# Mutating a minibinder against a Piscirickettsiaceae PilZ domain protein

The target was a PilZ domain-containing protein from Piscirickettsiaceae, possibly one domain of a longer chain. The binding site lay mostly on its β-strands and adjoining loops, facing helices 2 and 4 of a 76-residue minibinder. All structures and binding effects were computed, not measured.

Target sequence: MIQPTFDIDKRNAERVSTERPITVQSNQSTITAKMIDLSLVGIGVLSEKPILEGNEIQITFSLPNINNKELVLCGIATRTAHVQHQYLIGIQFKDLSNYIQSVINDFIHSHQRYQ

Starting binder and first lead: PSKAFSFFKRLVFGNGGEEITIEEFLSRLASAVENGNFTEEELYEIFEEAKEFFALDEDEFQFFYNFMRFILRSRQ

Predicted starting complex, target first:
């Protein structure tokens, strides 16, 4: 029982570093990229292809705390930076269910304890 | 004046003092981290200077700092 009972400030949401594959679908394109961090409000992504800011996207990735079952989430690309030859993309989650929030929260707190 | 501030200034102004973007700063820092011997504490201190210089909010700060931590851990 780690999560407090009061509201969490979204701007200060806890982020954990994690390297795992992610699939991003935007319009009719599908790209494979790398998740580099995860929080209750979003993910950081490193990609060889750009994703325009403001685009609504679908994100697919797995987490070990649910036996690597794939999660399919919606988000919005809120930030993009072109660094060296890659794109660093910030994605804010949209309309997470309580179940998905619980799964992500458990992963974040488990990850911190074992890392 | 700290070691991190001096290094930050070298990254930002080392090419003749022209104002750089956050993207160019990140590219230069990533190259330095890949070829250097940085600690996470040193990296964080450099990013505190960047936060003030580029007027980053807390979300931007954490986003870019975590990217650089990823780079640091990947090369060390």
């Amino acid at each position: 029982m780690i999560q407090p009972t009061f509201d969490i400030d979204k701007r200060n949401a806890e982020r954990v570093s994690t390297e795992r594959p992610i699939t991003v679908q935007s319009n009719q394109s599908t790209i494979t990229a790398k998740m580099i961090d995860l929080s209750l409000v979003g993910i950081g992504v490193l990609s060889e292809k750009p994703i325009l800011e403001g685009n609504e996207i679908q994100i697919t990735f797995s987490l070990p705390n649910i036996n690597n079952k794939e999660l399919v989430l919606c988000g919005i690309a809120t930030r993009t930076a072109h660094v060296q030859h890659q794109y660093l993309i910030g994605i804010q989650f949209k309309d997470l269910s309580n179940y998905i929030q619980s799964v992500i929260n458990d992963f974040i707190h488990s990850h911190q304890r074992y890392q | 004046p700290s070691k991190a501030f001096s290094f930050f200034k070298r990254l930002v102004f080392g090419n003749g003092g022209e104002e750089i973007t956050i993207e160019e700063f990140l590219s230069r820092l990533a190259s330095a981290v890949e070829n250097g011997n940085f600690t996470e504490e040193e990296l964080y201190e450099i990013f505190e200077e960047a936060k003030e210089f580029f007027a980053l909010d807390e979300d931007e700060f954490q986003f870019f700092y975590n990217f650089m931590r990823f780079i640091l851990r990947s090369r060390q």

Mutations always refer to the binder, and target residues are identified as such.

## Design 1: p.Asp59Glu + p.Phe70Trp

In helix 4, Asp59 formed a salt bridge with target Arg79, and Phe70 packed against target Glu19, Lys34 and Ile36. Predicted binding was essentially unchanged, so neither mutation was kept. Trp70 additionally reached target Leu46, but Glu59 gave up the bridge and Asn66 lost its hydrogen bond to target Asp37. These effects may have cancelled.

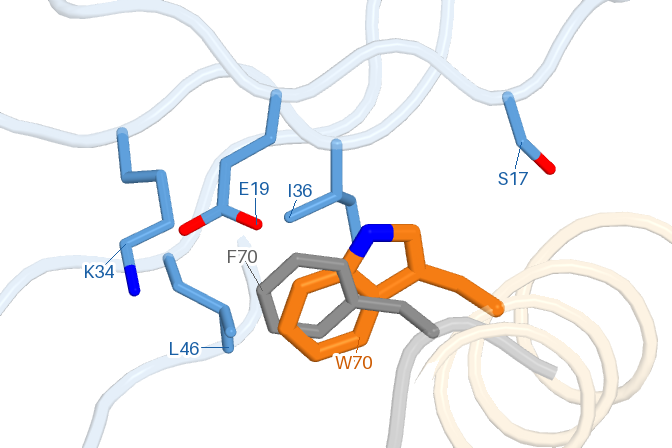
p.Phe70Trp near target Glu19, Lys34, Ile36 and Leu46, with the old side chain gray, the new one orange and target residues blue. These views use one predicted model apiece and draw its polar contacts as dashes; only those that persist from model to model count as bonds in the text.

## Design 2: p.Glu23Leu + p.Phe63Trp

Glu23 (helix 2) lay against target Ala81 and His82, hydrogen-bonding to the latter's backbone. Phe63 (helix 4) covered target Arg79, Leu88, Ile89 and Gly90. The pair gave a large predicted loss. No reliable binding mode emerged; leucine cannot make that side-chain hydrogen bond, and tryptophan may have been too bulky.

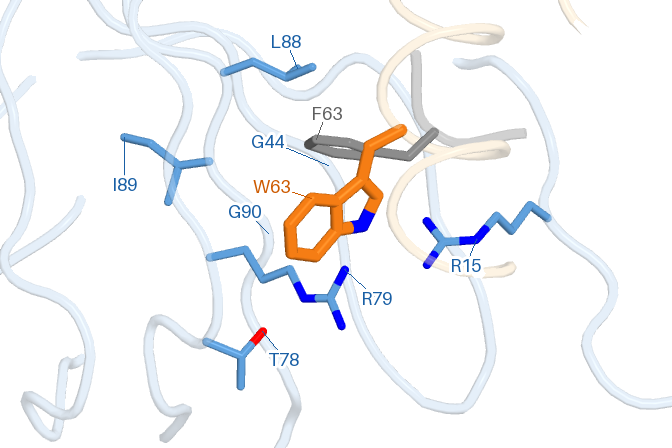
p.Phe63Trp near target Gly44, Arg79, Leu88, Ile89 and Gly90.

## Design 3: p.Glu58Lys + p.Phe70Tyr

Glu58 (helix 4) had no persistent partner, while Phe70 rested on target Glu19, Lys34 and Ile36. The mutations were predicted to improve binding, and this became the current lead. Tyr70 added packing on target Leu46 and a hydrogen bond to target Lys34, whereas Lys58 only grazed target Arg11. Either mutation could have been responsible.

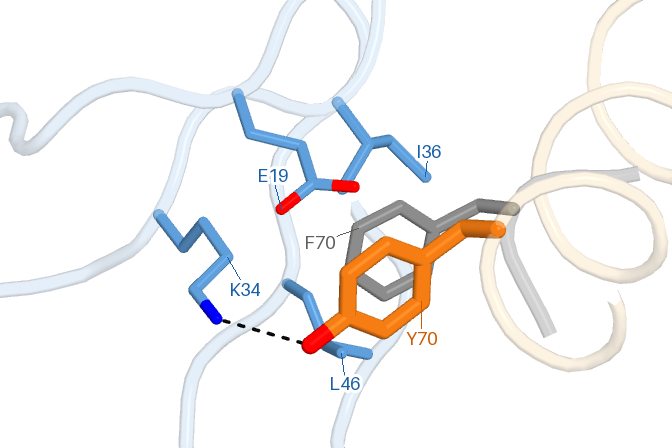
p.Phe70Tyr with target Glu19, Lys34, Ile36 and Leu46.

## Design 4: p.Glu60Ala + p.Phe63Ile

Glu60 (helix 4) was salt-bridged to target Arg79, and Phe63 spanned target Gly44, Arg79 and Leu88 through Gly90. The combination was computed to be unfavorable. Both Ala60 and Asp59 lacked their former bridges to target Arg79, and Ile63 packed only on target Arg15 and Leu88. Short, β-branched isoleucine probably could not cover the glycine patch.

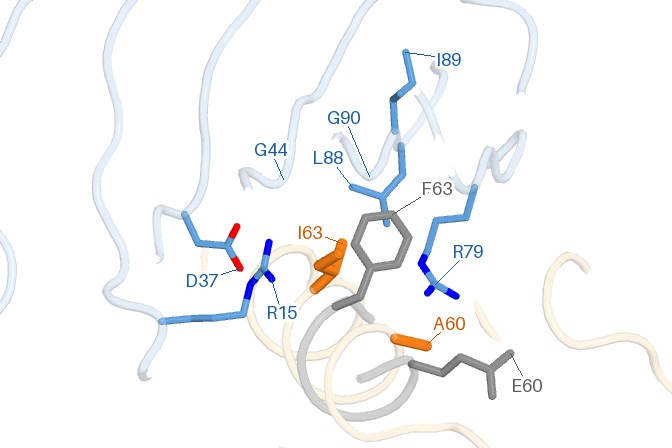
p.Phe63Ile + p.Glu60Ala near target Gly44, Arg79, Leu88 and Gly90.

## Design 5: p.Glu23Lys + p.Leu26Asp

Glu23 hydrogen-bonded to the target His82 backbone, and Leu26 (helix 2) touched target Val83. Replacing both was predicted to impair binding severely. The complex could not be placed with confidence, plausibly because lysine removed a hydrogen-bond acceptor and aspartate put charge against a hydrophobic side chain.

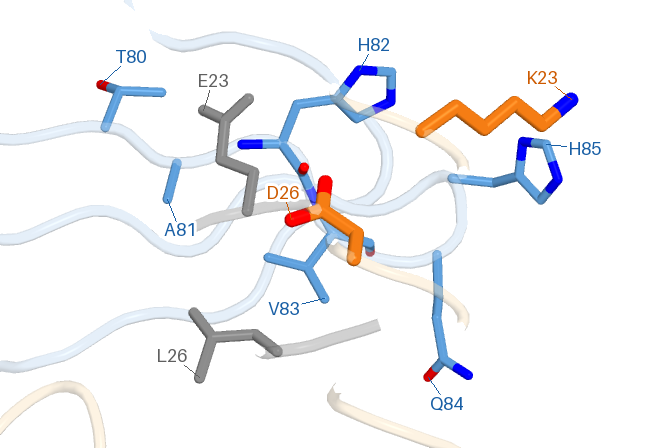
p.Glu23Lys + p.Leu26Asp laid onto the earlier design's pose, near target Ala81, His82 and Val83.

## Design 6: p.Ala30Lys + p.Phe63Met

Ala30 (helix 2) barely reached target Gln84, and Phe63 occupied the patch around target Gly44 and Gly90. A predicted gain made this the current lead. Flexible Met63 preserved the ring's packing partners, so aromaticity seemed unnecessary there. Lys30 packed on and hydrogen-bonded to target Gln84, and Ser27 also gained hydrogen bonds to it, perhaps outweighing Asp59's lost bridge to target Arg79.

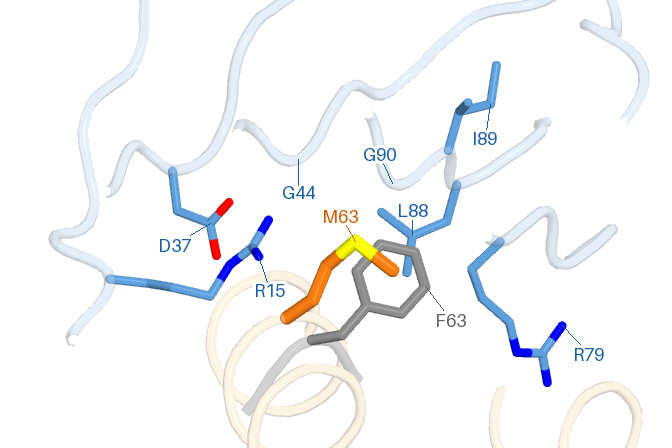
p.Phe63Met with target Gly44, Arg79, Leu88, Ile89 and Gly90.

## Design 7: p.Ser31Asn + p.Asp59Asn + p.Phe64Lys + p.Tyr70Arg

Ser31 hydrogen-bonded to target Gln84, and Asp59 now paired with target Arg15. Phe64 packed on target Ala81 and Leu88, and Tyr70 on target Glu19, Lys34, Ile36 and Leu46. The set was computed to be strongly unfavorable. Asn31 kept its bond, but Asn59 lost the bridge and Lys64 most of the packing. Arg70 paired with target Glu19 yet sat near positive target Lys34. Trading aromatic rings for charges probably contributed.

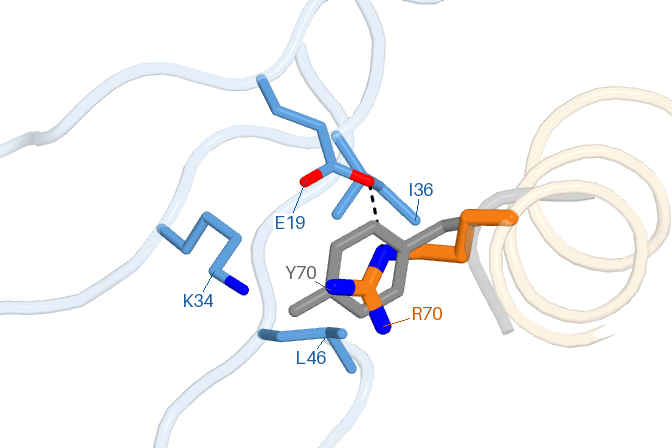
p.Tyr70Arg with target Glu19, Lys34, Ile36 and Leu46.

## Design 8: p.Ile22Met + p.Glu23Lys

In helix 2, Ile22 brushed target Arg79, and Glu23 engaged target Ala81 and His82. The result was a large predicted loss. Met22 found no stable partner, and Lys23 touched target His82 without bonding to its backbone. New salt bridges from Asp57 and Asp59 to target Arg79 apparently could not compensate for this and for reduced Met63 packing.

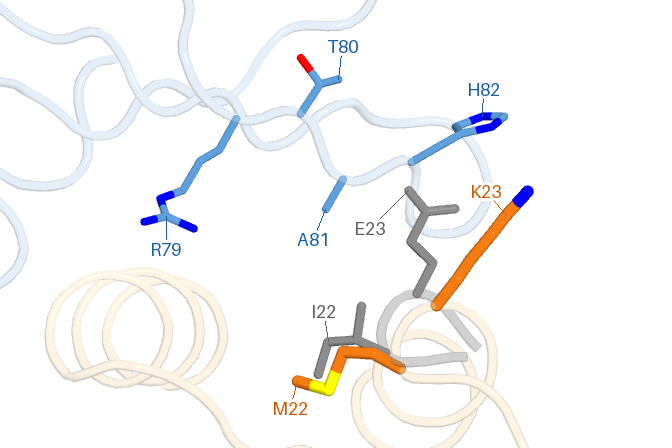
p.Glu23Lys + p.Ile22Met near target Arg79, Ala81 and His82.

## Design 9: p.Lys30Glu + p.Phe67Asp

Lys30 contacted target Gln84, while Phe67 (helix 4) sat among target Ile36, Leu46, Val83 and Leu88. These mutations were predicted to diminish binding sharply, leaving no dependable pose. A carboxylate in that hydrophobic cluster was the likelier cause, although the charge reversal at 30 was not tested alone.

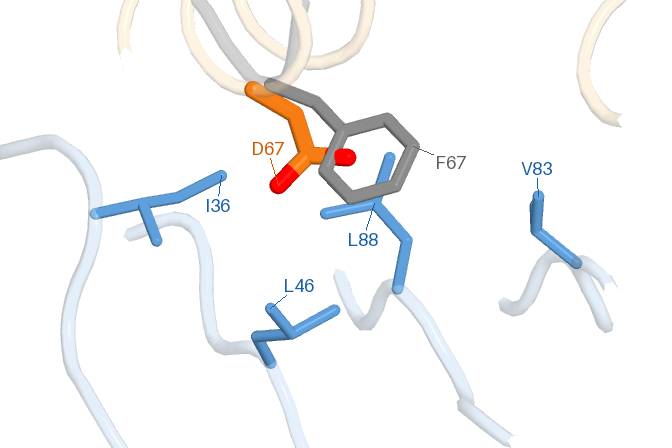
p.Phe67Asp laid onto the earlier design's pose, among target Ile36, Leu46, Val83 and Leu88.

## Design 10: p.Glu23Trp + p.Lys58Ser

Glu23 bonded to the target His82 backbone, and in the current lead Lys58 formed a salt bridge with target Glu14. Together the substitutions were computed to be highly unfavorable. Trp23 touched only target Ala81, and Ser58 had no lasting contact. Losing both polar anchors probably outweighed small gains elsewhere.

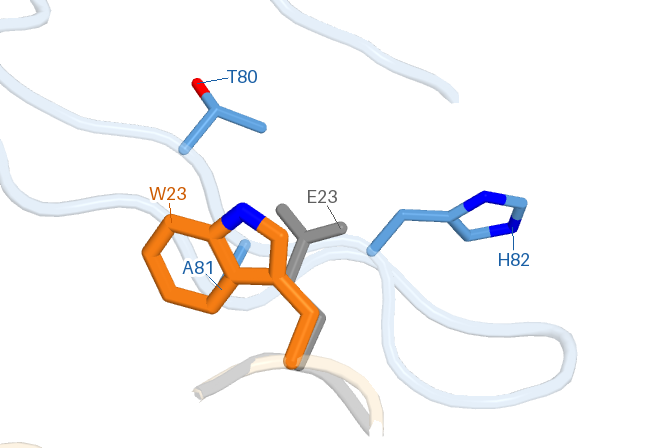
p.Glu23Trp near target Thr80, Ala81 and His82.

## Design 11: p.Ser6Arg + p.Glu23Asp + p.Phe47Val + p.Glu60Asp

Ser6 (helix 1) and Phe47 (helix 3) made no steady target contacts; Glu23 engaged target Ala81 and His82, and Glu60 target Arg79. The design was predicted to boost binding and became the current lead. Asp23 retained the backbone hydrogen bond, Asp60 kept the salt bridge and added packing, and Lys30 reached target Val83. Shorter acids may have fitted more snugly, but effects of the noncontacting Arg6 and Val47 could not be excluded.

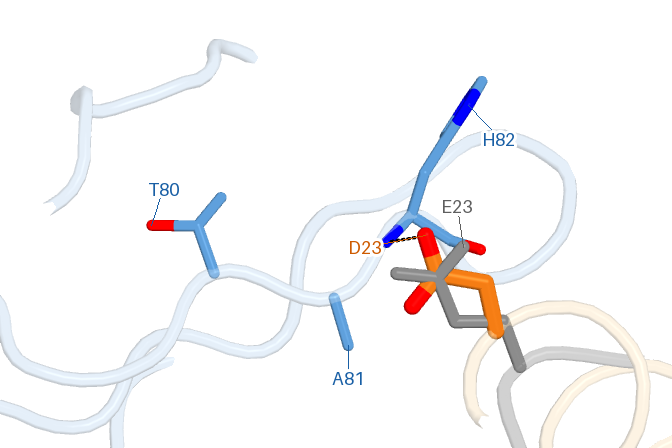
p.Glu23Asp near target Thr80, Ala81 and His82.

## Design 12: p.Ile22Asp + p.Ser27Trp + p.Gln62Met + p.Phe67Thr

Ile22 skimmed target Arg79, Ser27 hydrogen-bonded with target Gln84, Gln62 lay on target Arg15, and Phe67 filled the hydrophobic cluster. A large predicted loss followed, with no trustworthy pose. Threonine may have underfilled the cluster and tryptophan crowded the target loop, but the four effects were inseparable.

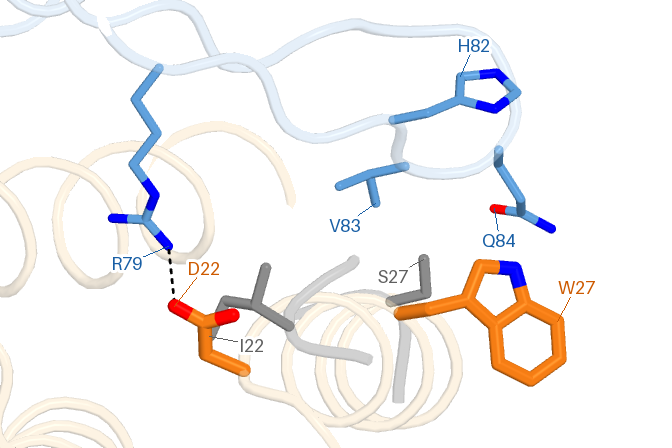
p.Ser27Trp + p.Ile22Asp near target Arg79, His82, Val83 and Gln84.

## Design 13: p.Glu18Pro + p.Ser27Thr

Glu18 sat in a binder loop without a regular partner, and Ser27 bonded with target Gln84. The pair was computed to be neutral and was not kept. Pro18 made no steady contact either. Thr27 packed on target Gln84 and still bonded to its backbone, suggesting that either small hydroxyl residue fitted.

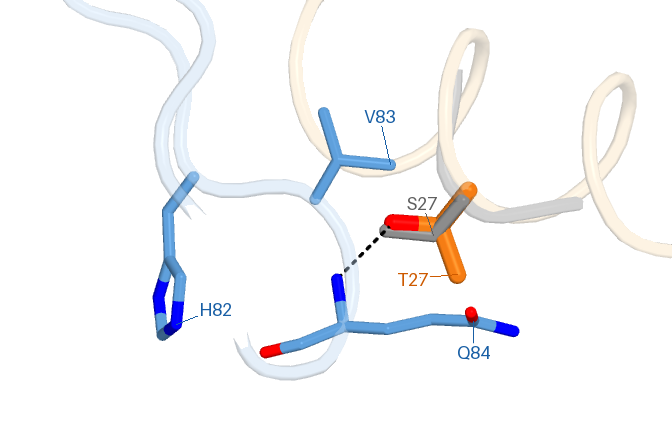
p.Ser27Thr near target His82, Val83 and Gln84.

## Design 14: p.Lys30Ala + p.Tyr65Phe

Lys30 packed on target Val83 and Gln84 and hydrogen-bonded to the latter; Tyr65 (helix 4) had no stable contact. Predicted binding hardly moved, and the current lead stayed. Ala30 lost most of lysine's contacts, but Phe65 reached target Ile8 and Asn12, and binder Glu34 bonded to target Gln84, possibly compensating.

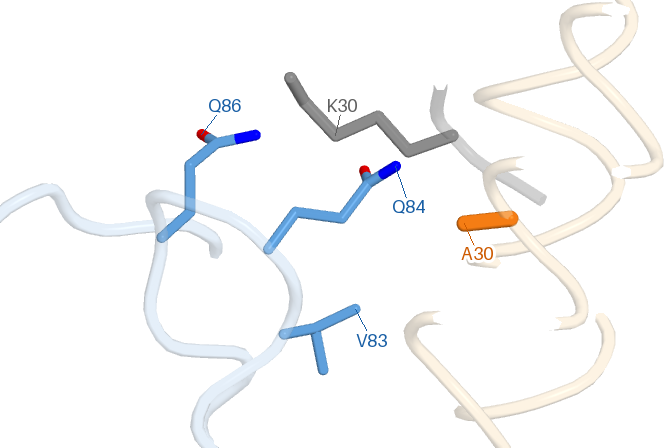
p.Lys30Ala near target Val83, Gln84 and Gln86.

## Design 15: p.Asp23Leu + p.Tyr70Asn

Asp23 bonded to the target His82 backbone, while Tyr70 packed on target Glu19, Lys34 and Leu46. This pairing was predicted to impair binding greatly. No credible pose remained, perhaps because helix 2 lost a polar anchor just as helix 4 lost a broad ring.

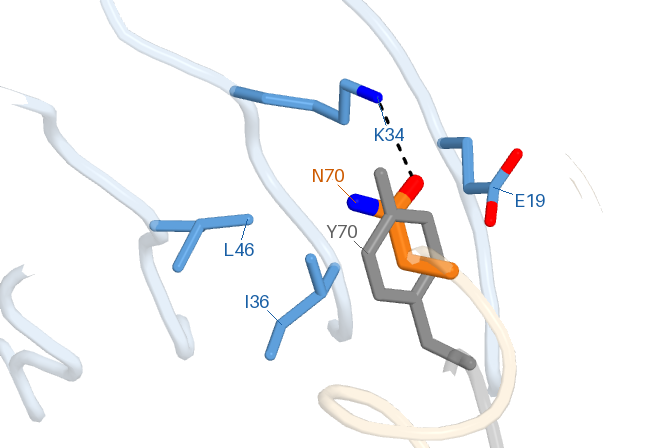
p.Tyr70Asn near target Glu19, Lys34, Ile36 and Leu46.

## Design 16: p.Pro1Ser + p.Tyr70Phe

N-terminal Pro1 had no steady partner, and Tyr70 supplemented its packing with a hydrogen bond to target Lys34. There was neither a clear predicted gain nor a loss, so the current lead stood. Ser1 remained unengaged, and Phe70 kept the packing without the bond, implying that the ring mattered more than its hydroxyl.

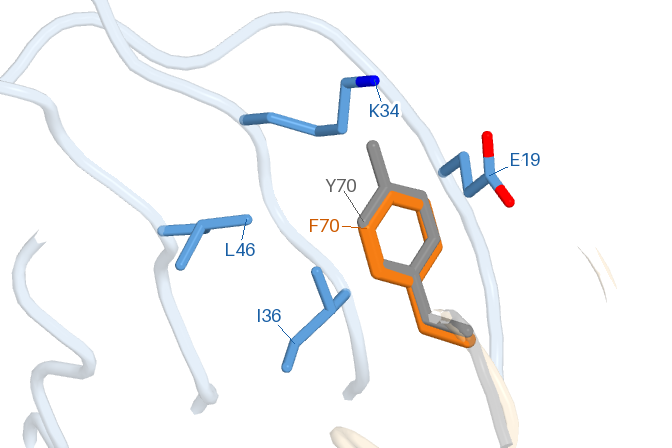
p.Tyr70Phe with target Glu19, Lys34, Ile36 and Leu46.

## Design 17: p.Met63Val + p.Tyr70Lys

Met63 stretched across target Gly44, Arg79 and Leu88 through Gly90, and Tyr70 lay on target Glu19, Lys34 and Leu46. The mutations were predicted to diminish binding substantially. Val63 retained only target Gly44 and Leu88. Lys70 made new hydrogen bonds and a salt bridge to target Glu19, which apparently could not replace the lost packing.

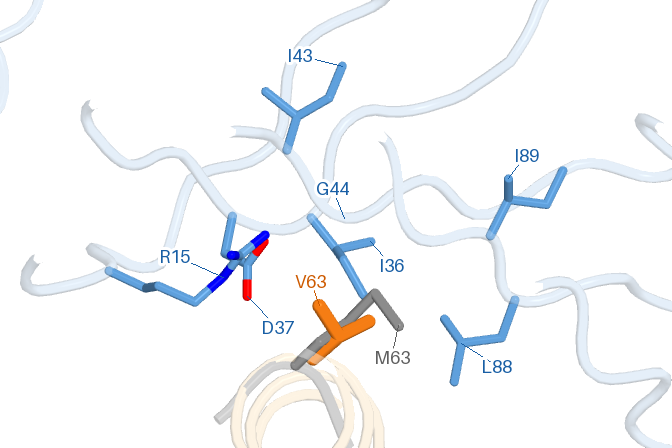
p.Met63Val near target Gly44, Leu88 and Ile89.

## Design 18: p.Lys30Arg + p.Asn66His

Lys30 engaged target Val83 and Gln84, and Asn66 (helix 4) hydrogen-bonded to target Ser17 and Asp37. The outcome was a steep predicted loss. Arg30 left its partners, and His66 bonded only through its backbone to target Ser17. Since alanine had been tolerated at 30, the lost amide was a plausible cause, though arginine could have disturbed the pose itself.

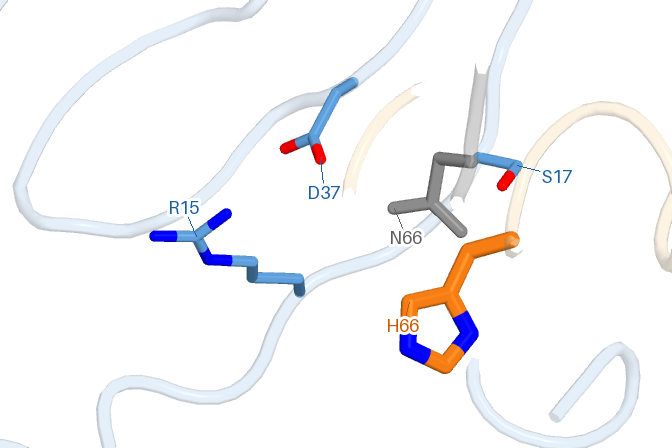
p.Asn66His near target Arg15, Ser17 and Asp37.

## Design 19: p.Leu26Trp + p.Tyr70His

Leu26 touched target Val83, and Tyr70 rested on target Glu19, Lys34 and Leu46. The double mutation was computed to be very unfavorable. Trp26 still met target Val83, but its bulk may have displaced Asp23, which lost contact with target His82. The smaller, more polar His70 bonded to target Glu19 but no longer reached target Leu46.

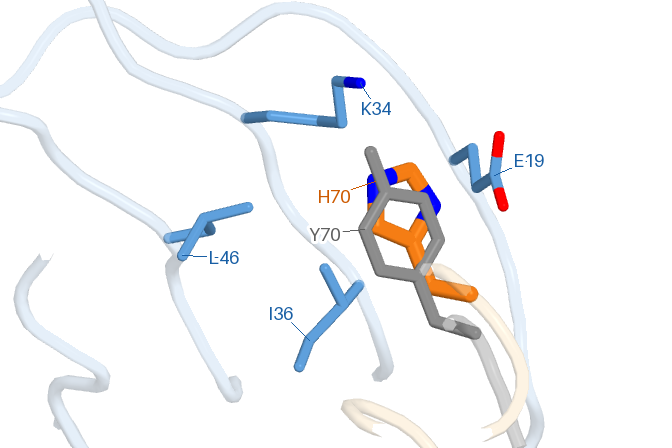
p.Tyr70His with target Glu19, Lys34, Ile36 and Leu46.

## The final design

Design 11 was the best overall, with a confidently modelled interface and a large predicted gain over the start. It carried p.Ser6Arg + p.Glu23Asp + p.Ala30Lys + p.Phe47Val + p.Glu58Lys + p.Glu60Asp + p.Phe63Met + p.Phe70Tyr.

Final sequence: PSKAFRFFKRLVFGNGGEEITIDEFLSRLKSAVENGNFTEEELYEIVEEAKEFFALDKDDFQMFYNFMRYILRSRQ

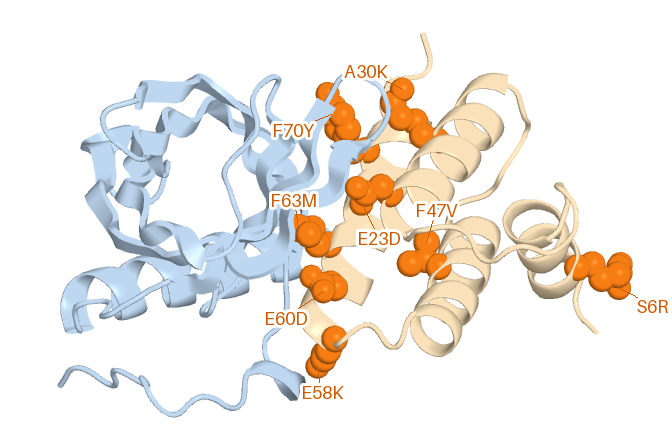
The final complex, with the target pale blue, the binder pale orange and side chains differing from the start as orange spheres.

## What the predictions favored

Because mutations came in groups, these preferences are inferences. On helix 4, the predictions favored a hydrophobic core: Phe67 in the target's Ile36, Leu46, Val83 and Leu88 cluster, Phe64 on target Leu88, methionine or phenylalanine at 63 over the target glycines, and tyrosine, phenylalanine or tryptophan at 70. Around it, they favored an acid at 60 for target Arg79 and Asn66 for target Ser17 and Asp37.

On helix 2, they favored an acid at 23 for the target His82 backbone, Leu26 on target Val83, and serine or threonine at 27 beside target Gln84. Lysine suited position 30 but appeared dispensable.

Predicted losses argued against leucine, lysine or tryptophan at 23, aspartate or tryptophan at 26, β-branched residues or tryptophan at 63, histidine at 66, and charged or small polar residues at 64, 67 and 70, even when they brought a new salt bridge.